Mutating a nanobody against a Streptomyces UBP-type domain

The nanobody covered a short, leucine-rich helix and the loops on either side of it, on a UBP-type domain-containing protein from Streptomyces.

Target sequence: MTLHADPHLALVRPVQPLTPEGCQECLLLGSPWVHLRLCLTCGHVGCCDSSPNKHARRHAAADAHPIVQSFQPGEEWRWCYVHEAFV

Starting nanobody: EVQLQASGGGFVQPGGSLRLSCAASGSTSDVFAIGWFRQAPGKEREFVSAIALRYPGISYYADSVKGRFTISRDNSKNTVYLQMNSLRAEDTATYYCAPRYGGPYARRKTYWGQGTQVTVSS

Co-folded model of the target and the binder:
Amino acid sequence: MTLHADPHLALVRPVQPLTPEGCQECLLLGSPWVHLRLCLTCGHVGCCDSSPNKHARRHAAADAHPIVQSFQPGEEWRWCYVHEAFV
Amino acid sequence: EVQLQASGGGFVQPGGSLRLSCAASGSTSDVFAIGWFRQAPGKEREFVSAIALRYPGISYYADSVKGRFTISRDNSKNTVYLQMNSLRAEDTATYYCAPRYGGPYARRKTYWGQGTQVTVSS
């Protein structure tokens, strides 16, 4: 796996998950998700692109926080929604 | 085992305000959030707003009410409020509050109760 050199990595902060139980919006709405992503800028936990609502991507666009990390156990990869690449 | 009672509806002119209350009794330990929903005659029930019980500052609004409605919680009274400002005729509906539970793919059955009527008319 080749990691993209991405200037958006400057937006990464030490964060804690805001809703460790699951996707923030899905939990409030009562909607399902498939997998979870952690926003590395603010700690938002959102549902992945395979999920009906795609809240992680929506958050990334709305708040200009393009860098996420997988929030699945045993997965540590990071992704940039702007460049569509692992970082 | 949580029981929710919605109240505070009434008649109001366009541009007016109302505050709805959702009083909780019983245990909320397994409840992630309390949400407000509304249903106008002949329409499907729709989401209005919700507030998380254990994560301060986490709330969510339907686009149609953003900037006009504010959800809040009074932990000392175990009550969630919906402040509705700048009301419009299209806000006329029966308003319900309901618990939201955690889980990746499942919801518990929602018992909607009687709700509280909001009527916005000149």
């Amino acid at each position: 796996m080749t990691l993209h050199a991405d200037p958006h990595l400057a937006l990464v902060r030490p964060v804690q998950p805001l809703t460790p139980e699951g996707c923030q919006e899905c939990l409030l709405l009562g909607s399902p998700w498939v997998h979870l992503r952690l926003c590395l800028t603010c700690g938002h936990v959102g549902c992945c692109d395979s999920s009906p609502n795609k809240h992680a991507r929506r958050h990334a666009a709305a708040d200009a926080h393009p860098i996420v990390q997988s929030f699945q156990p045993g997965e540590e990869w990071r992704w940039c929604y702007v460049h569509e690449a692992f970082v | 085992e949580v029981q929710l009672q919605a109240s505070g509806g009434g008649f109001v002119q366009p541009g007016g305000s109302l505050r709805l209350s959702c009083a909780a009794s019983g245990s909320t330990s397994d409840v992630f959030a309390i949400g407000w929903f509304r249903q106008a005659p002949g329409k499907e029930r729709e989401f209005v707003s919700a507030i998380a019980l254990r994560y301060p500052g986490i709330s969510y609004y339907a686009d149609s009410v953003k900037g006009r409605f504010t959800i809040s919680r009074d932990n000392s009274k175990n009550t969630v409020y919906l402040q509705m400002n700048s009301l419009r005729a299209e806000d006329t509906a029966t308003y319900y509050c309901a618990p939201r539970y955690g889980g990746p793919y499942a919801r518990r059955k929602t018992y909607w109760g009687q709700g509280t009527q909001v009527t916005v008319s000149s």

Nothing was measured in a lab, so every structure and outcome here was computed. Numbering runs sequentially along each chain, not by an antibody scheme. All mutations were in the nanobody, and each design was compared with the parent sequence, meaning the best one up to that point.

The first design was Y55W in CDR2. The tyrosine lay against the target's L18, T19, P20 and E21 and hydrogen bonded to E21. Predicted binding went down, and the complex could not be modelled reliably. Tryptophan is bulkier and lacks the hydroxyl, and either difference may have spoiled the fit against this loop.

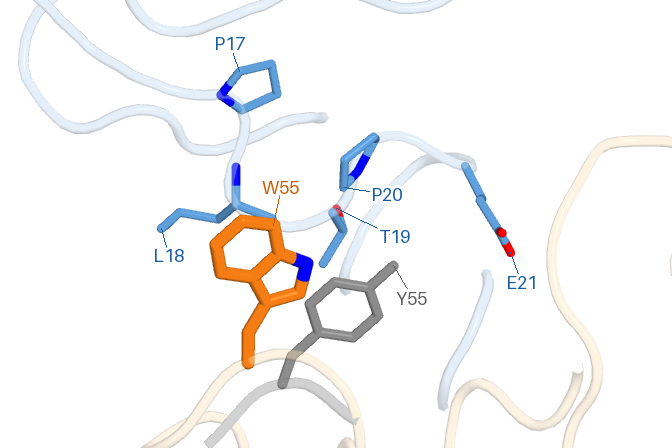
Y55W beside target P17 to E21, with the old side chain gray, the new one orange and target residues blue. Here and below, any dashes link polar atoms that lie close in one sampled model; the text follows the consensus of the predictions, so the two can differ.

Y55F kept the ring that rested on that loop and removed only its hydroxyl. The result was a large predicted loss relative to the parent sequence, with no dependable pose. That suggested the hydroxyl mattered, probably as a hydrogen bond donor to target E21.

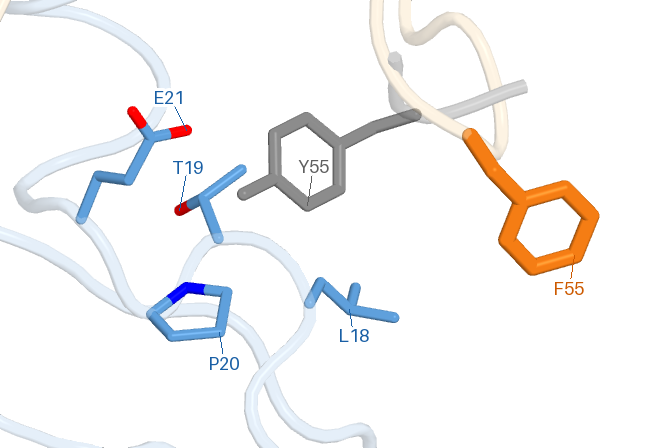
Y55F laid onto the earlier design's pose, beside target L18 to E21.

F32I replaced a CDR1 ring that touched L27 and L28 on the target helix. Computed affinity was greatly diminished, and the binder's placement became uncertain. Isoleucine is also hydrophobic, so its shape, branched close to the backbone, may have been the problem.

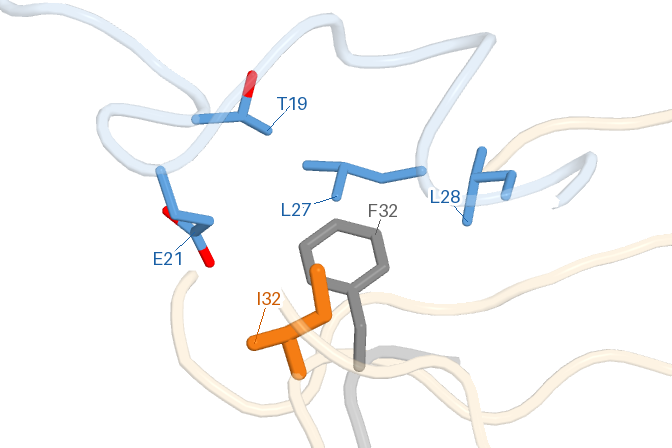
F32I with target T19, E21, L27 and L28.

I58L/R107G combined a change at a CDR2 residue touching target Q24 with one at a CDR3 residue that had no stable contact. Predicted binding moved upward, and this became the parent sequence. L58 reached target L28 as well as Q24, G107 made no stable contact either, and the binder's R54 lost its salt bridge to target E21. Extra hydrophobic packing was a plausible reason, though the two mutations were not tested separately.

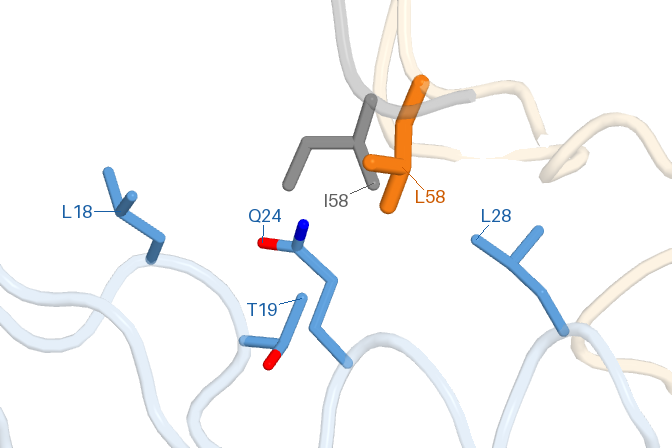
I58L with target L18, T19, Q24 and L28.

Y55L/S59D replaced the tyrosine, now against target T19, P20 and E21, and a serine that grazed target L28. Modelled binding fell far below the parent sequence, and no reliable pose emerged. Losing the hydrogen bond to E21 would fit the earlier results at 55, but a new negative charge near this acidic region could also have contributed.

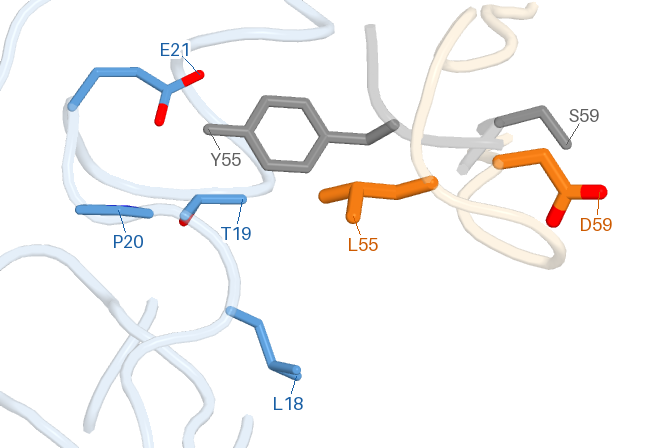
Y55L/S59D with target L18 to E21.

P104I changed the CDR3 proline resting on target W33. Predicted affinity was diminished. The isoleucine held no lasting contact, although the binder's R100 gained a hydrogen bond to the backbone of target L29. Proline stacks well on aromatic rings and stiffens a loop, and both benefits were probably lost.

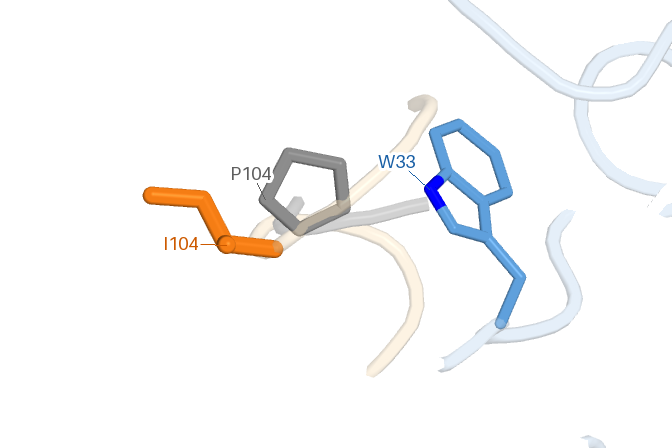
P104I with target W33.

G102S added a side chain where CDR3 brushed target C26, L27, G30, S31 and W33. Computed binding went down. The serine hydrogen bonded to target E21, and the R54 salt bridge returned. Those gains did not explain the decline, but glycine may have allowed a close approach or backbone bend that serine could not.

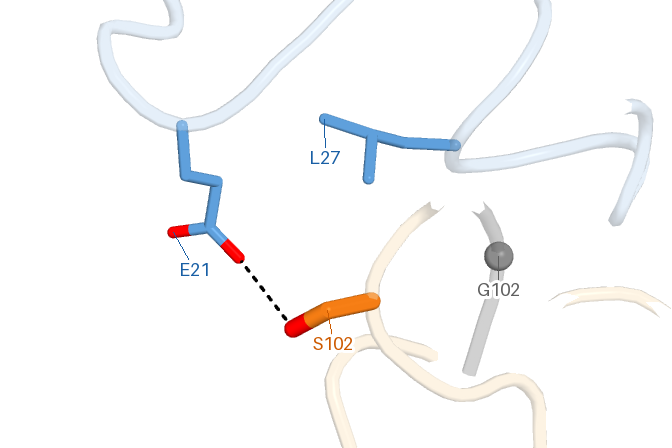
G102S near target E21 and L27, with the old binder laid onto the new pose.

I51Y altered a CDR2 residue that only skimmed target L28. The prediction was a loss against the parent sequence. The tyrosine skimmed L28 too, and the R54 salt bridge reappeared, so the contacts offered no explanation.

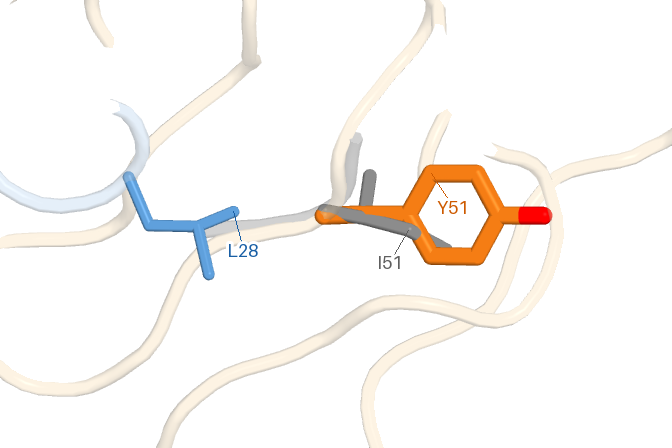
I51Y with target L28.

R100K kept the charge of a CDR3 arginine that lay on target L29 and G30, at the end of the helix. Expected affinity dropped sharply, and the model found no convincing placement. Positive charge alone was apparently not what this position supplied.

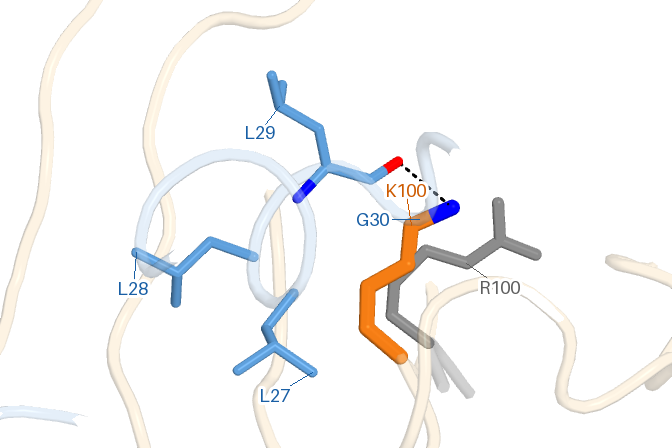
R100K with target L27 to G30.

L58F/P104L changed both the leucine on target Q24 and L28 and the proline on target W33. Predicted binding went steeply downward, leaving the pose unresolved. Replacing the proline had already been unfavorable, and a ring at 58 may have added crowding, but their shares could not be separated.

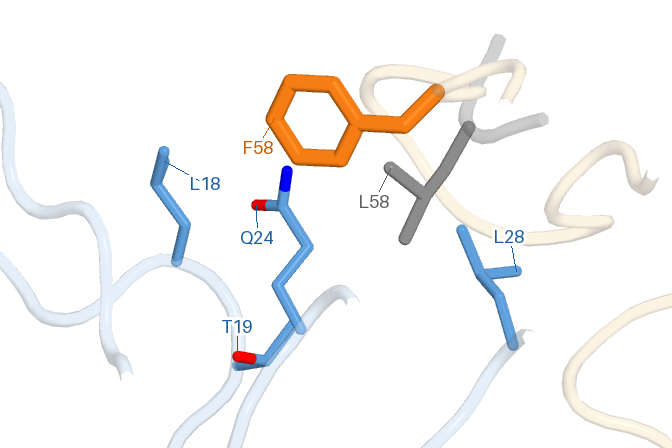
L58F with target L18, T19, Q24 and L28.

L58A cut that same leucine back to a methyl group. The result was a large computed loss, with no trustworthy pose. Alanine was probably too short to cover target Q24 and L28.

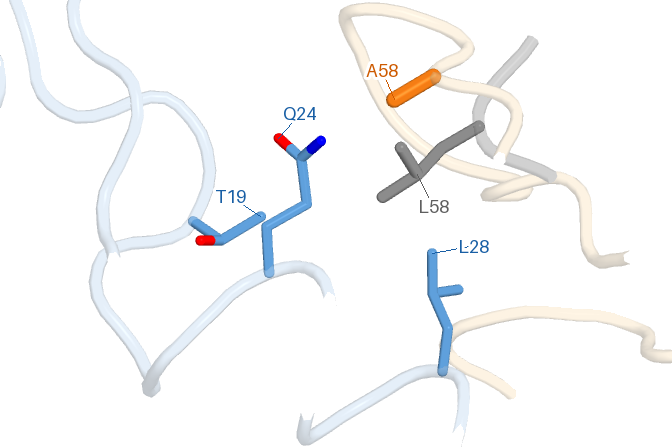
L58A with target T19, Q24 and L28.

G103I replaced a CDR3 glycine whose backbone hydrogen bonded to the backbone of target S31. Predicted affinity was lower than for the parent sequence. The isoleucine kept no stable contact, while the binder's F32 picked up target T19 and Y55 stopped packing against E21. A branched side chain likely disturbed the backbone pairing and shifted the binder.

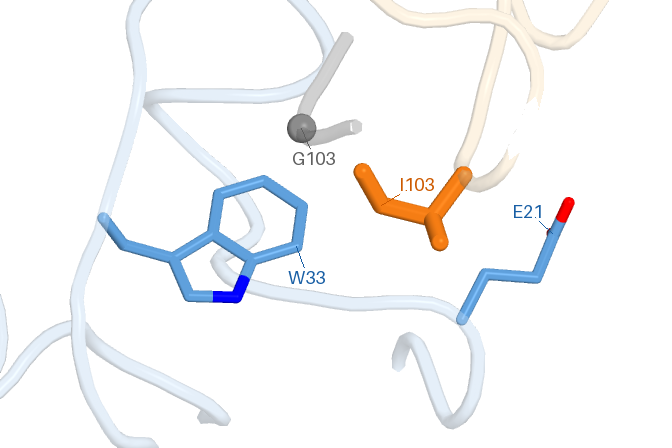
G103I near target E21 and W33, with the old binder laid onto the new pose.

A33H/R100G enlarged a CDR1 alanine sitting on target L28 and removed the arginine side chain from target L29 and G30. Modelled binding fell a long way, and the complex was left uncertain. Crowding at L28, lost contact at the helix end, or both could have been responsible.

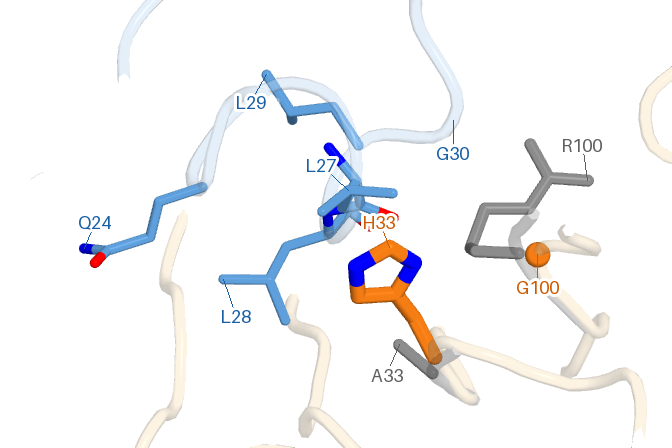
A33H/R100G laid onto the earlier design's pose, with target Q24 and L27 to G30.

G103E put an acidic side chain on the glycine paired with target S31. The prediction was a heavy loss, without a credible pose. With both isoleucine and glutamate faring poorly, this turn seemed to need glycine's small size or flexibility.

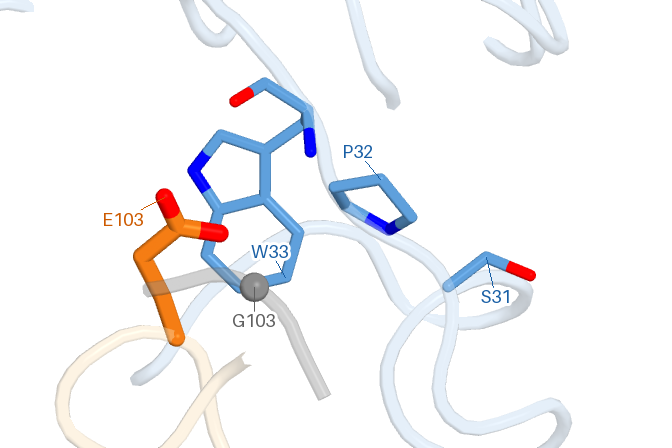
G103E laid onto the earlier design's pose, with target S31, P32 and W33.

I51K/R100S changed the residue skimming target L28 and the arginine on target L29 and G30. Predicted affinity was about the same, and the parent sequence stayed. K51 still only skimmed L28, S100 hydrogen bonded to the backbone of target L27, and Y55 lost its packing on T19. Helix ends expose backbone carbonyls, so the serine's bond may have offset the lost arginine contacts, though the effect of K51 was unknown.

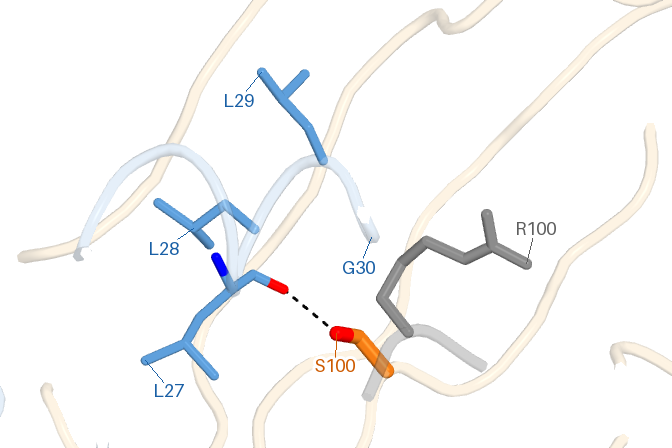
R100S with target L27 to G30.

R100Y placed an aromatic ring where the arginine met target L29 and G30. Computed binding went sharply down, with no settled pose. A rigid ring perhaps could neither follow arginine's path nor tuck in as serine had.

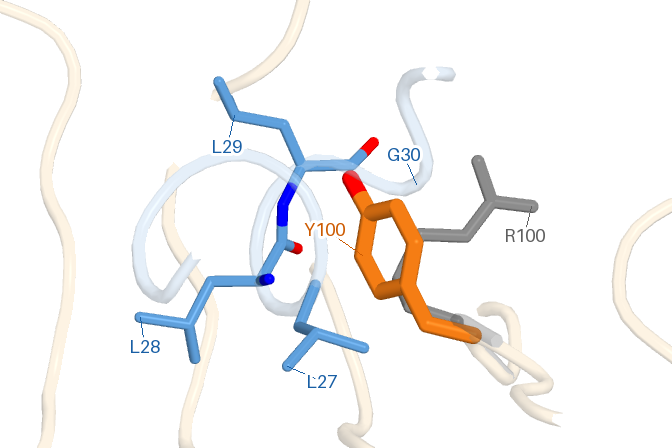
R100Y laid onto the earlier design's pose, with target L27 to G30.

A33G/L58I removed the methyl group on target L28 and restored isoleucine in place of the leucine on Q24 and L28. The predicted result was rough parity, so neither mutation was carried forward. G33 had no stable contact, I58 touched target L18 and Q24, and the binder's Y60 lost L28. Meanwhile the R54 salt bridge returned and P104 reached target P32, gains that may have balanced the thinner coverage of L28.

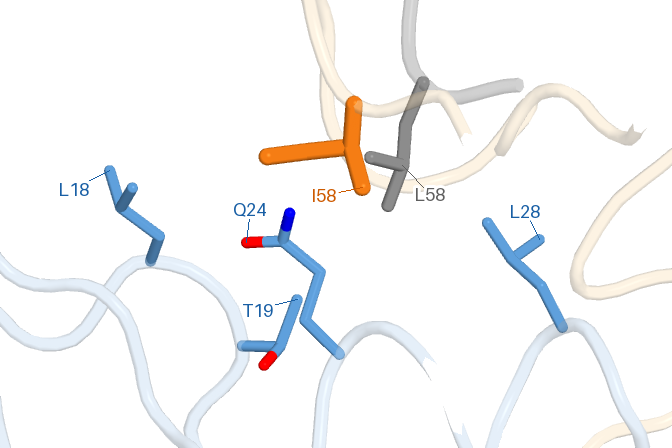
L58I with target L18, T19, Q24 and L28.

F32N put a small polar residue in place of the ring, which in the parent sequence touched target E21, L27 and L28. Predicted affinity improved greatly, and the mutation was kept. N32 touched only L27, but R54 now packed against target E21 and formed the salt bridge, and Y55 added a hydrogen bond to the E21 backbone. Removing the ring may have let CDR2 close around the glutamate. Isoleucine had not helped here, so asparagine's polarity or shape probably mattered as well as its size.

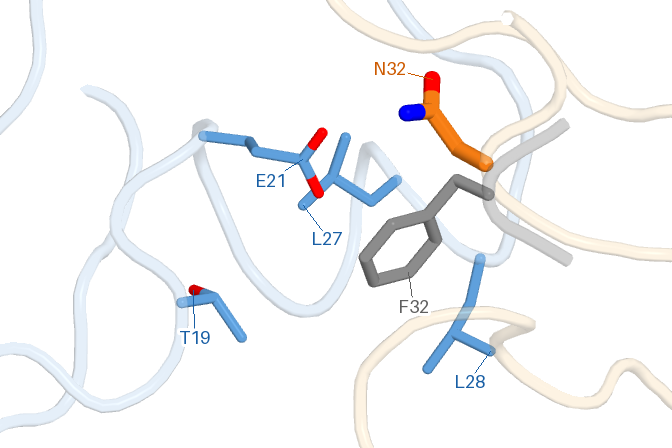
F32N with target T19, E21, L27 and L28.

The best design overall was F32N/I58L/R107G, with a confidently modelled interface and far better predicted binding than the start.

Final nanobody: EVQLQASGGGFVQPGGSLRLSCAASGSTSDVNAIGWFRQAPGKEREFVSAIALRYPGLSYYADSVKGRFTISRDNSKNTVYLQMNSLRAEDTATYYCAPRYGGPYAGRKTYWGQGTQVTVSS

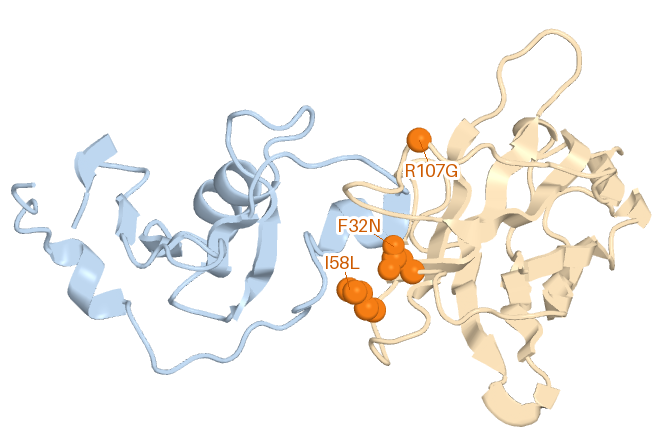
The final complex, with the target pale blue, the binder pale orange and the side chains that differ from the start as orange spheres.

For this target, the predictions favored a hydrophobic cover over the helix with polar contacts beside it. Target L28 and L29 were covered by the binder's A33, F47, A50, L58, Y60 and R100. Position 58 suited a medium aliphatic side chain such as leucine or isoleucine, and alanine did poorly. Target E21 favored tyrosine at 55, with asparagine nearby at 32 rather than phenylalanine or isoleucine. R54 also paired with E21, but that salt bridge appeared in poorer designs too and was no guide by itself.

Along the target loop from G30 to W33, the predictions favored glycines at binder positions 102 and 103 and proline at 104, preserving the backbone bond to S31 and the packing on W33. Position 100 suited arginine, with serine tolerated alongside I51K. The changes to avoid were replacing Y55, adding side chains to those glycines, swapping out P104, putting lysine or tyrosine at 100, and putting tyrosine at 51.